A nanobody against Streptomyces 3-hydroxybutyryl-CoA dehydrogenase

A valine on a β-strand is the landmark of this site, a small hydrophobic spot among aspartates and arginines. The target is 3-hydroxybutyryl-CoA dehydrogenase from Streptomyces, possibly a single domain of it, and the binder is a nanobody. All structures are models, and effects on binding are predicted from their interfaces rather than measured.

Target sequence: MSRDIRRVGVVGGGQMGAGIAEVCARAGLDTVVCEVDAVAARDRVAASLDRAVERGKLTRAAARDALDRMVFSGSLEDLADRQLVVEAVVENADAKTEIFTALDKIVEAPDAVLASNTSSLPVELSAPTPWDR

Starting nanobody: DVQLVESGGGLVQPGGSLRLSCAASGDISSFPLMGWYRQAPGKQRELVATINRGGGTSYADSVKGRFTISRDNAKNTVYLQMNSLRPEDTAVYYCNAVRRLRSGGLKKYWGQGTLVTVSS

This is the structural model for those sequences.
Amino acid sequence: MSRDIRRVGVVGGGQMGAGIAEVCARAGLDTVVCEVDAVAARDRVAASLDRAVERGKLTRAAARDALDRMVFSGSLEDLADRQLVVEAVVENADAKTEIFTALDKIVEAPDAVLASNTSSLPVELSAPTPWDR
Amino acid sequence: DVQLVESGGGLVQPGGSLRLSCAASGDISSFPLMGWYRQAPGKQRELVATINRGGGTSYADSVKGRFTISRDNAKNTVYLQMNSLRPEDTAVYYCNAVRRLRSGGLKKYWGQGTLVTVSS
Repeated sequence: MSRDIRRVGVVGGGQMGAGIAEVCARAGLDTVVCEVDAVAARDRVAASLDRAVERGKLTRAAARDALDRMVFSGSLEDLADRQLVVEAVVENADAKTEIFTALDKIVEAPDAVLASNTSSLPVELSAPTPWDR
Repeated sequence: DVQLVESGGGLVQPGGSLRLSCAASGDISSFPLMGWYRQAPGKQRELVATINRGGGTSYADSVKGRFTISRDNAKNTVYLQMNSLRPEDTAVYYCNAVRRLRSGGLKKYWGQGTLVTVSS
């Protein structure tokens, strides 16, 4: 059966996490960002979308629609129904291990994808096959 | 199916205080996230404060130390205590709630807004 990735989670709302979340939301995905400083994470995305609008790369309506698809939360529990979760926390092996351990318990779907952030992830992030990348 | 009604806005002098209330028509105890947004004339809506189900909060830098969000699940109400108000806090304030759908995904609900004017 074709897997249709529609619901994405991002752990971490810093520069990289906000960028990943923005790409997902602009692509039409329901996006939840888990970040303790949720307001700062939203402001980061909003500022980036505003820049894209100012440069003529995105309409104001599309920027608003992208933000409407996003929820910024401080709780990992809000990622329970995500089909893909990307971990974008700062480089700390213990923190990453704690996050993946928690996500393994929280994320409900047995076939959900749990991925770690890399420098190339925002560009190459795509829903797993069976649809075209 | 969830209605949000804001109250407590009004005219206040700089340095003053207001307490905004957001009464929900449904049970908010299971809602993962509630918050306050504001929109000044000619500006885009911005997130001011959030509170999650566990009581964790986040604030815009411009309001940290002056505003406090809280929720009372028994009264189905979210509050925003605004102290040390400044003219730049002038805006329509909107309550927002997020509900998890059984089919998956999140649905956002918005109130109609309450006007806060900070002016001498």

Numbering runs sequentially along each chain, without an antibody scheme. Every swap is in the nanobody, and each mutant is built on and compared with the current lead, initially the starting design.

Mutant 1. With tyrosine in place of Arg100, in CDR3, predicted affinity falls sharply. The arginine forms salt bridges with the target's Asp78 and Asp81, whereas the mutant has no reliable docking arrangement. A neutral ring probably cannot replace a flexible positive charge beside these acids.

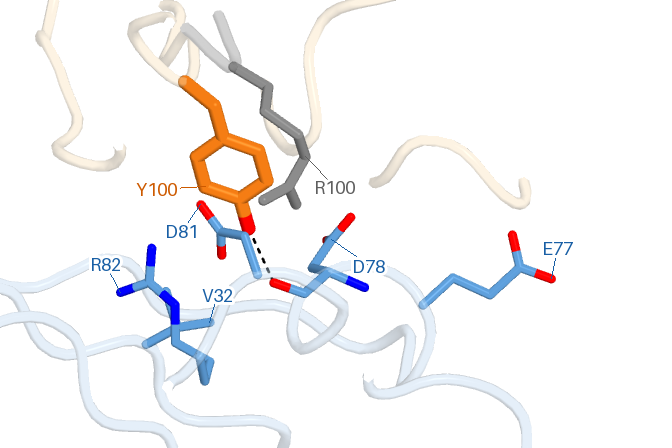
Tyrosine in place of Arg100 near the target's Asp78 and Asp81, with the old side chain gray, the new one orange and target residues blue. Each close-up shows one of several predicted models, with close polar atoms joined by dashes; some don't hold up in repeat predictions, and the text doesn't count them.

Mutant 2. Serine in place of Arg100, together with arginine in place of Gly104, gives a far poorer predicted binder. The salt bridges from position 100 are forfeited, and the model settles on no clear complex. Gly104 only grazes the target's Arg7 and Asp81, and a positive charge there does not rescue the design.

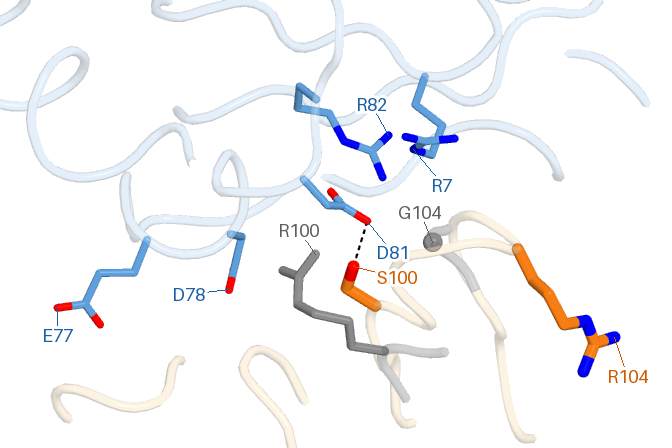
Serine in place of Arg100 and arginine in place of Gly104, with the target's Arg7, Asp78 and Asp81.

Mutant 3. Asparagine in place of Gly104, alone, is predicted to diminish binding greatly. The placement of the nanobody becomes uncertain, which the glycine's faint contacts do not explain. CDR3 may need glycine's backbone freedom here, or lack room for a side chain.

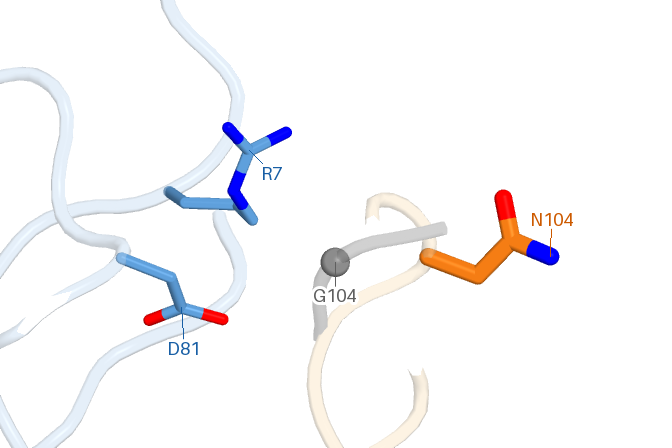
Asparagine in place of Gly104, laid onto the earlier design's pose, beside the target's Arg7 and Asp81.

Mutant 4. Isoleucine in place of Ser58, in CDR2, combined with tyrosine in place of Arg100, comes out far behind in the prediction. Ser58 hydrogen-bonds to the backbone of the target's Ala38 and Val39, which an isoleucine side chain cannot do. No dependable pose emerges, but the tyrosine has that effect alone, so the isoleucine's share is unknown.

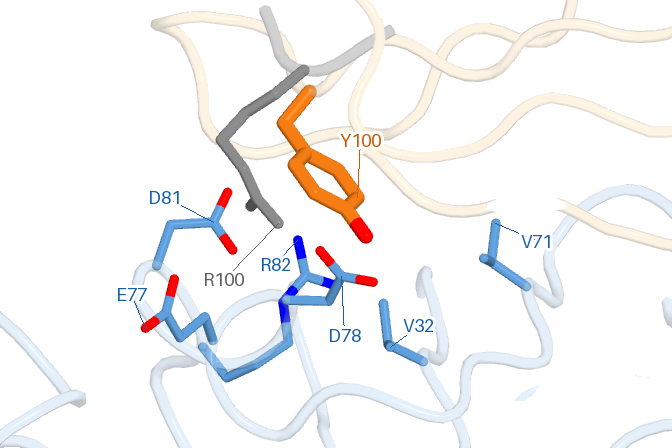
Tyrosine in place of Arg100, with the target's Val71, Asp78, Asp81 and Arg82.

Mutant 5. With methionine in place of Ser58 and glutamate in place of Gly105, in CDR3, predicted binding is much weaker. Methionine removes the serine's hydroxyl, while glutamate adds negative charge where the glycine's backbone hydrogen-bonds to the target's Asp81. Either swap could account for the poorly defined complex.

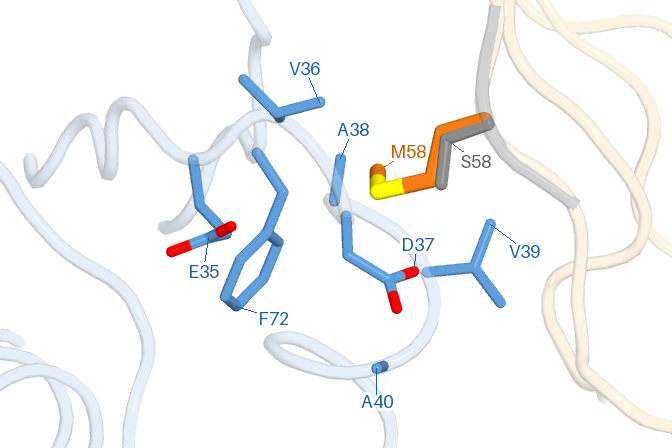
Methionine in place of Ser58, laid onto the earlier design's pose, near the target's Asp37, Ala38 and Val39.

Mutant 6. Isoleucine in place of Leu33, in CDR1, is predicted to boost binding. Leucine only brushes the target's Val71 and Phe72, while isoleucine rests against Ser73 on the same strand. The two are the same size, so branching closer to the backbone presumably gives a better fit. This mutant becomes the current lead.

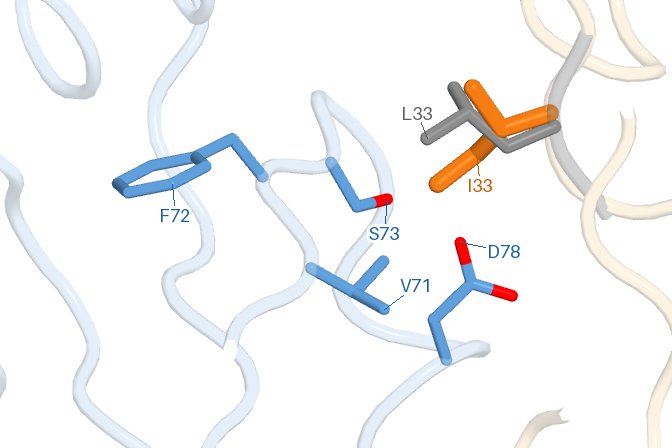
Isoleucine in place of Leu33, beside the target's Val71, Phe72 and Ser73.

Mutant 7. Predicted affinity falls steeply with leucine in place of Lys108, in CDR3. In the current lead, the lysine hydrogen-bonds to the backbone of the target's Leu67 and Met70, where a helix gives way to the strand. Leucine offers those carbonyls no side-chain donor, a likely reason the docking becomes unreliable.

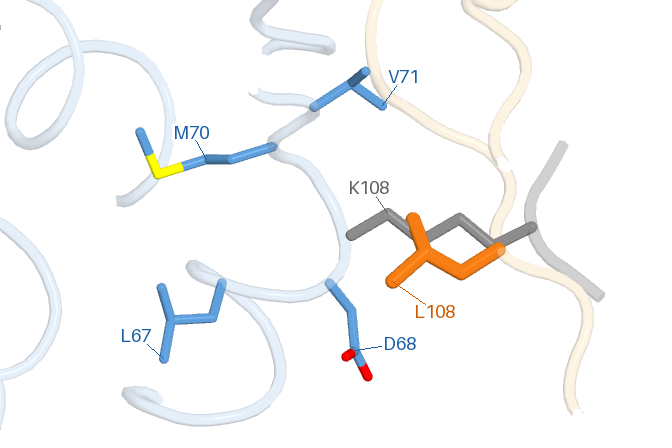
Leucine in place of Lys108, laid onto the earlier design's pose, near the target's Leu67, Asp68 and Met70.

Mutant 8. Tyrosine in place of Ser58, with leucine in place of Val98, in CDR3, makes a much poorer predicted binder. Ser58 in the current lead bonds to the target's Asp37 as well as the backbone of Ala38 and Val39, and Val98 lies against the target's Val71. The mutant has no convincing pose, and either larger side chain might crowd the interface.

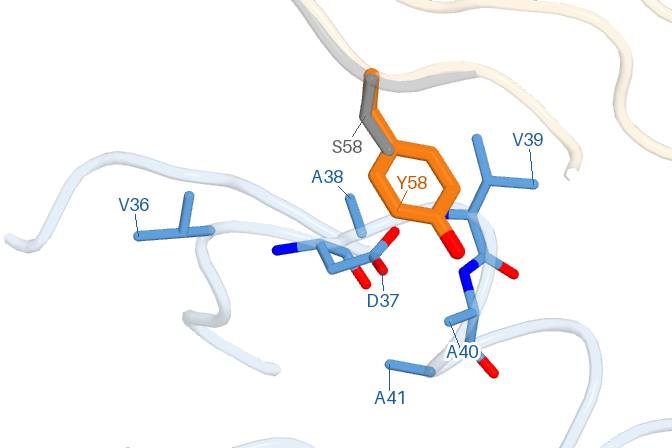
Tyrosine in place of Ser58, laid onto the earlier design's pose, with the target's Asp37, Ala38 and Val39.

Mutant 9. Threonine in place of Ser58 comes out far behind in the prediction. It keeps a hydroxyl, yet the serine's hydrogen bonds to the target's residues 37 to 39 give way to an uncertain complex. The start of this target helix appears too snug for even an extra methyl group, which would also fit the results with larger residues here.

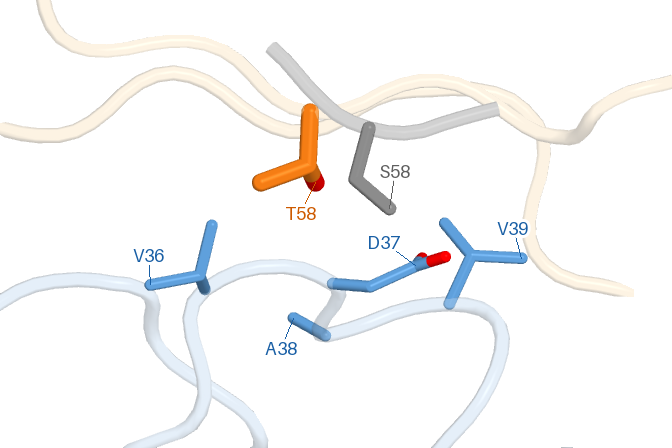
Threonine in place of Ser58, next to the target's Asp37, Ala38 and Val39.

Mutant 10. When leucine stands in place of Gly105, predicted binding is far weaker. The glycine's backbone bonds to the target's Asp81, and the mutant cannot be placed with confidence. Leucine could in principle make the same bond, so bulk or restricted backbone angles are the likelier problem, as they may be for glutamate in mutant 5.

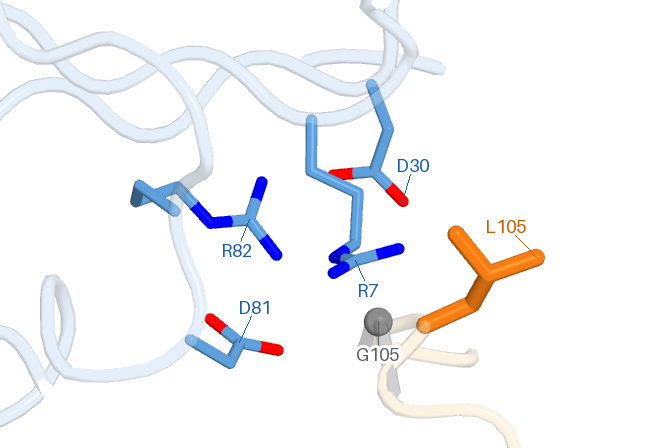
Leucine in place of Gly105, among the target's Arg7, Asp30, Asp81 and Arg82.

Mutant 11. Serine in place of Arg53, in CDR2, is predicted to diminish binding. The arginine makes only glancing contact with the target's Glu77, and serine makes no lasting contact with the target. The nanobody's Ile33 gains packing against the target's Val71, but not enough to compensate. Lost longer-range attraction to Glu77 is a plausible cause.

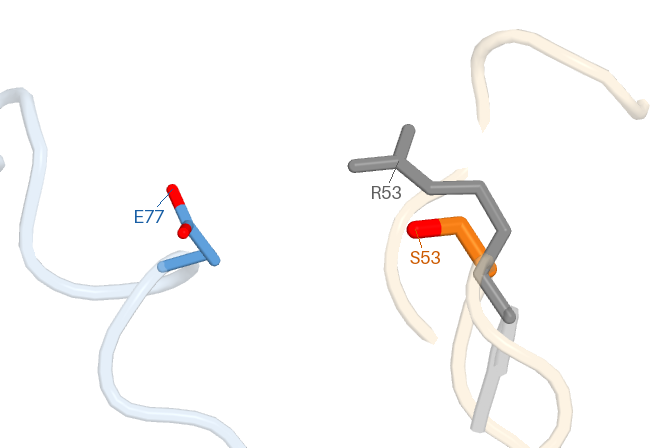
Serine in place of Arg53, with the target's Glu77.

Mutant 12. With isoleucine in place of Leu106, in CDR3, predicted affinity falls a long way. Leucine sits against the target's Val71, while the isoleucine mutant finds no trustworthy pose. Both are hydrophobic, so branching next to the backbone may be what this spot cannot accommodate.

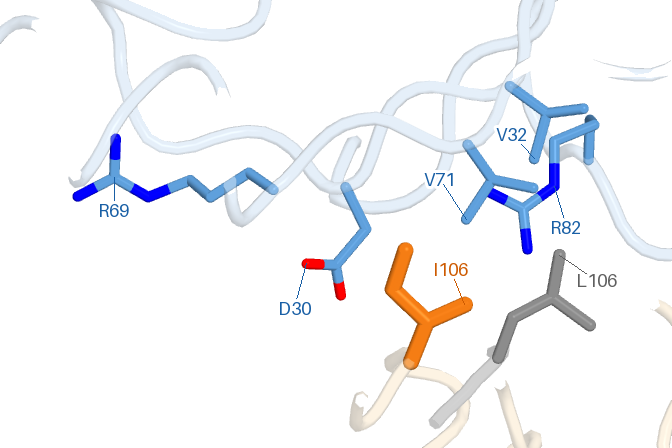
Isoleucine in place of Leu106, near the target's Val32, Val71 and Arg82.

Mutant 13. Proline in place of Val98 yields a far poorer predicted binder. The valine's packing against the target's Val71 is replaced by an ill-defined interface. Proline removes a backbone NH and constrains the chain, so it may distort the base of CDR3 as well as that contact.

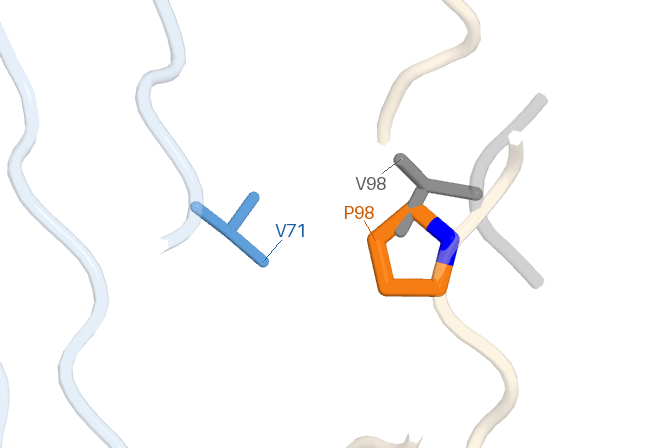
Proline in place of Val98, facing the target's Val71.

Mutant 14. Lysine in place of Ser58, plus tyrosine in place of Val98, is predicted to diminish binding severely. Large side chains replace both the hydroxyl bonded to the target's residues 37 to 39 and the compact contact with its Val71. No credible complex results, and the two effects cannot be separated.

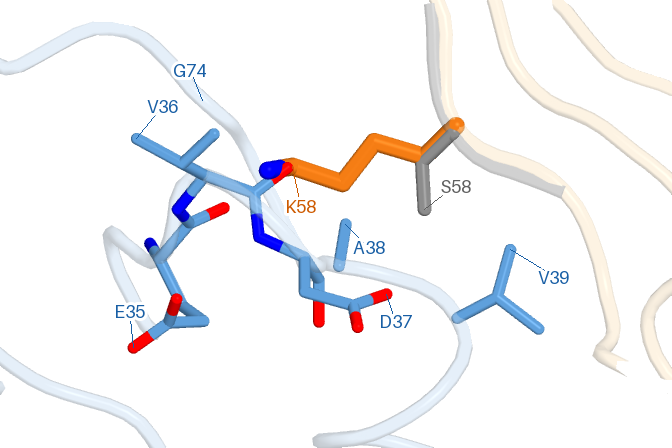
Lysine in place of Ser58, laid onto the earlier design's pose, by the target's Asp37, Ala38 and Val39.

Mutant 15. With serine in place of Pro32, in CDR1, and methionine in place of Leu106, predicted affinity rises sharply. Proline only skims the target's Asp78, whereas serine hydrogen-bonds to it. Methionine keeps the leucine's contact with the target's Val71 and also reaches Asp78, perhaps because it is unbranched and flexible. Neither swap is tested alone, so the gain belongs to the pair, and both pass into the current lead.

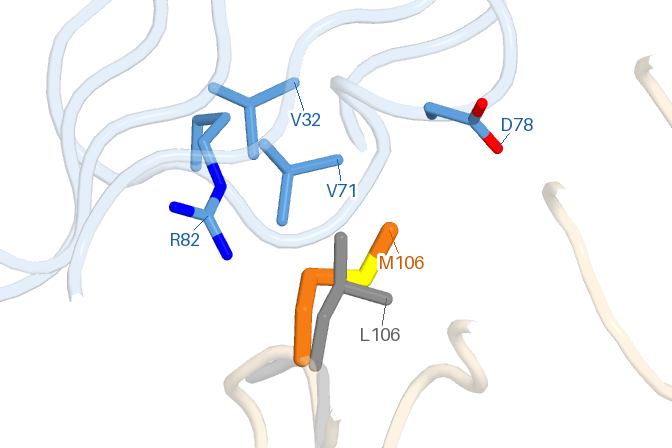
Methionine in place of Leu106, with the target's Val32, Val71, Asp78 and Arg82.

Mutant 16. Glutamate in place of Leu101, in CDR3, comes out ahead in the prediction. Neither residue makes persistent contact with the target, so the contacts do not explain the gain. Glutamate may simply suit a solvent-facing position better. The swap is kept.

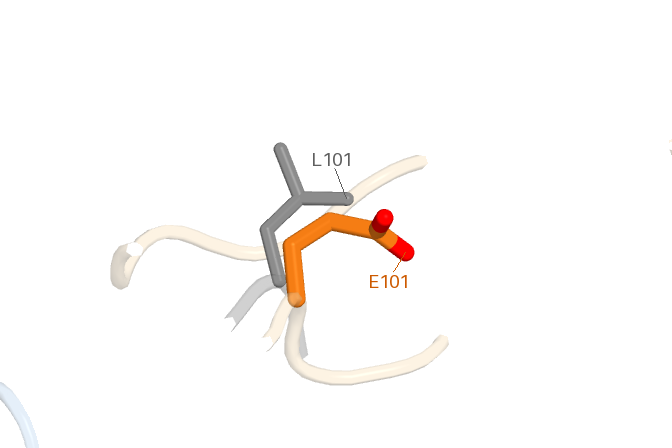
Glutamate in place of Leu101, with no target residue close enough to be drawn.

Mutant 16 is the best design overall, carrying Ser32, Ile33, Glu101 and Met106. Its predicted binding is far stronger than the starting design's, and its interface is modelled with confidence.

Final nanobody: DVQLVESGGGLVQPGGSLRLSCAASGDISSFSIMGWYRQAPGKQRELVATINRGGGTSYADSVKGRFTISRDNAKNTVYLQMNSLRPEDTAVYYCNAVRRERSGGMKKYWGQGTLVTVSS

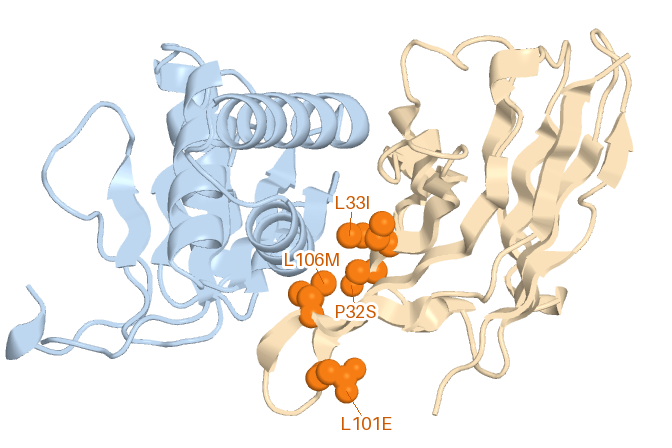
The whole final complex, with the target pale blue, the nanobody pale orange and side chains that differ from the start as orange spheres.

The predictions favor a binder that covers the target's Val71 strand with carefully shaped hydrophobic side chains. These are valine at 98, isoleucine at 33 against the target's Ser73, and methionine at 106, the last supported only together with Ser32. The framework's Tyr37, Leu47 and Gln44 add packing against the target's Val39, Arg42 and Arg60, though no mutant tests them.

Around that patch, the predictions favor small serines at 58, for the target's residues 37 to 39, and at 32, for its Asp78. Lysine at 108 suits the backbone carbonyls of the target's Leu67, Asp68 and Met70. Arginine is favored at 53 and at 100, where in the final model it lies against the target's Asp81 and forms a salt bridge with the target's Glu108. Away from the interface, glutamate is preferred to leucine at 101.

The swaps to avoid, by these predictions, are those that add side chains at Gly104 or Gly105, enlarge Ser58, strip the charge from Arg53, Arg100 or Lys108, or put proline at 98 or isoleucine at 106.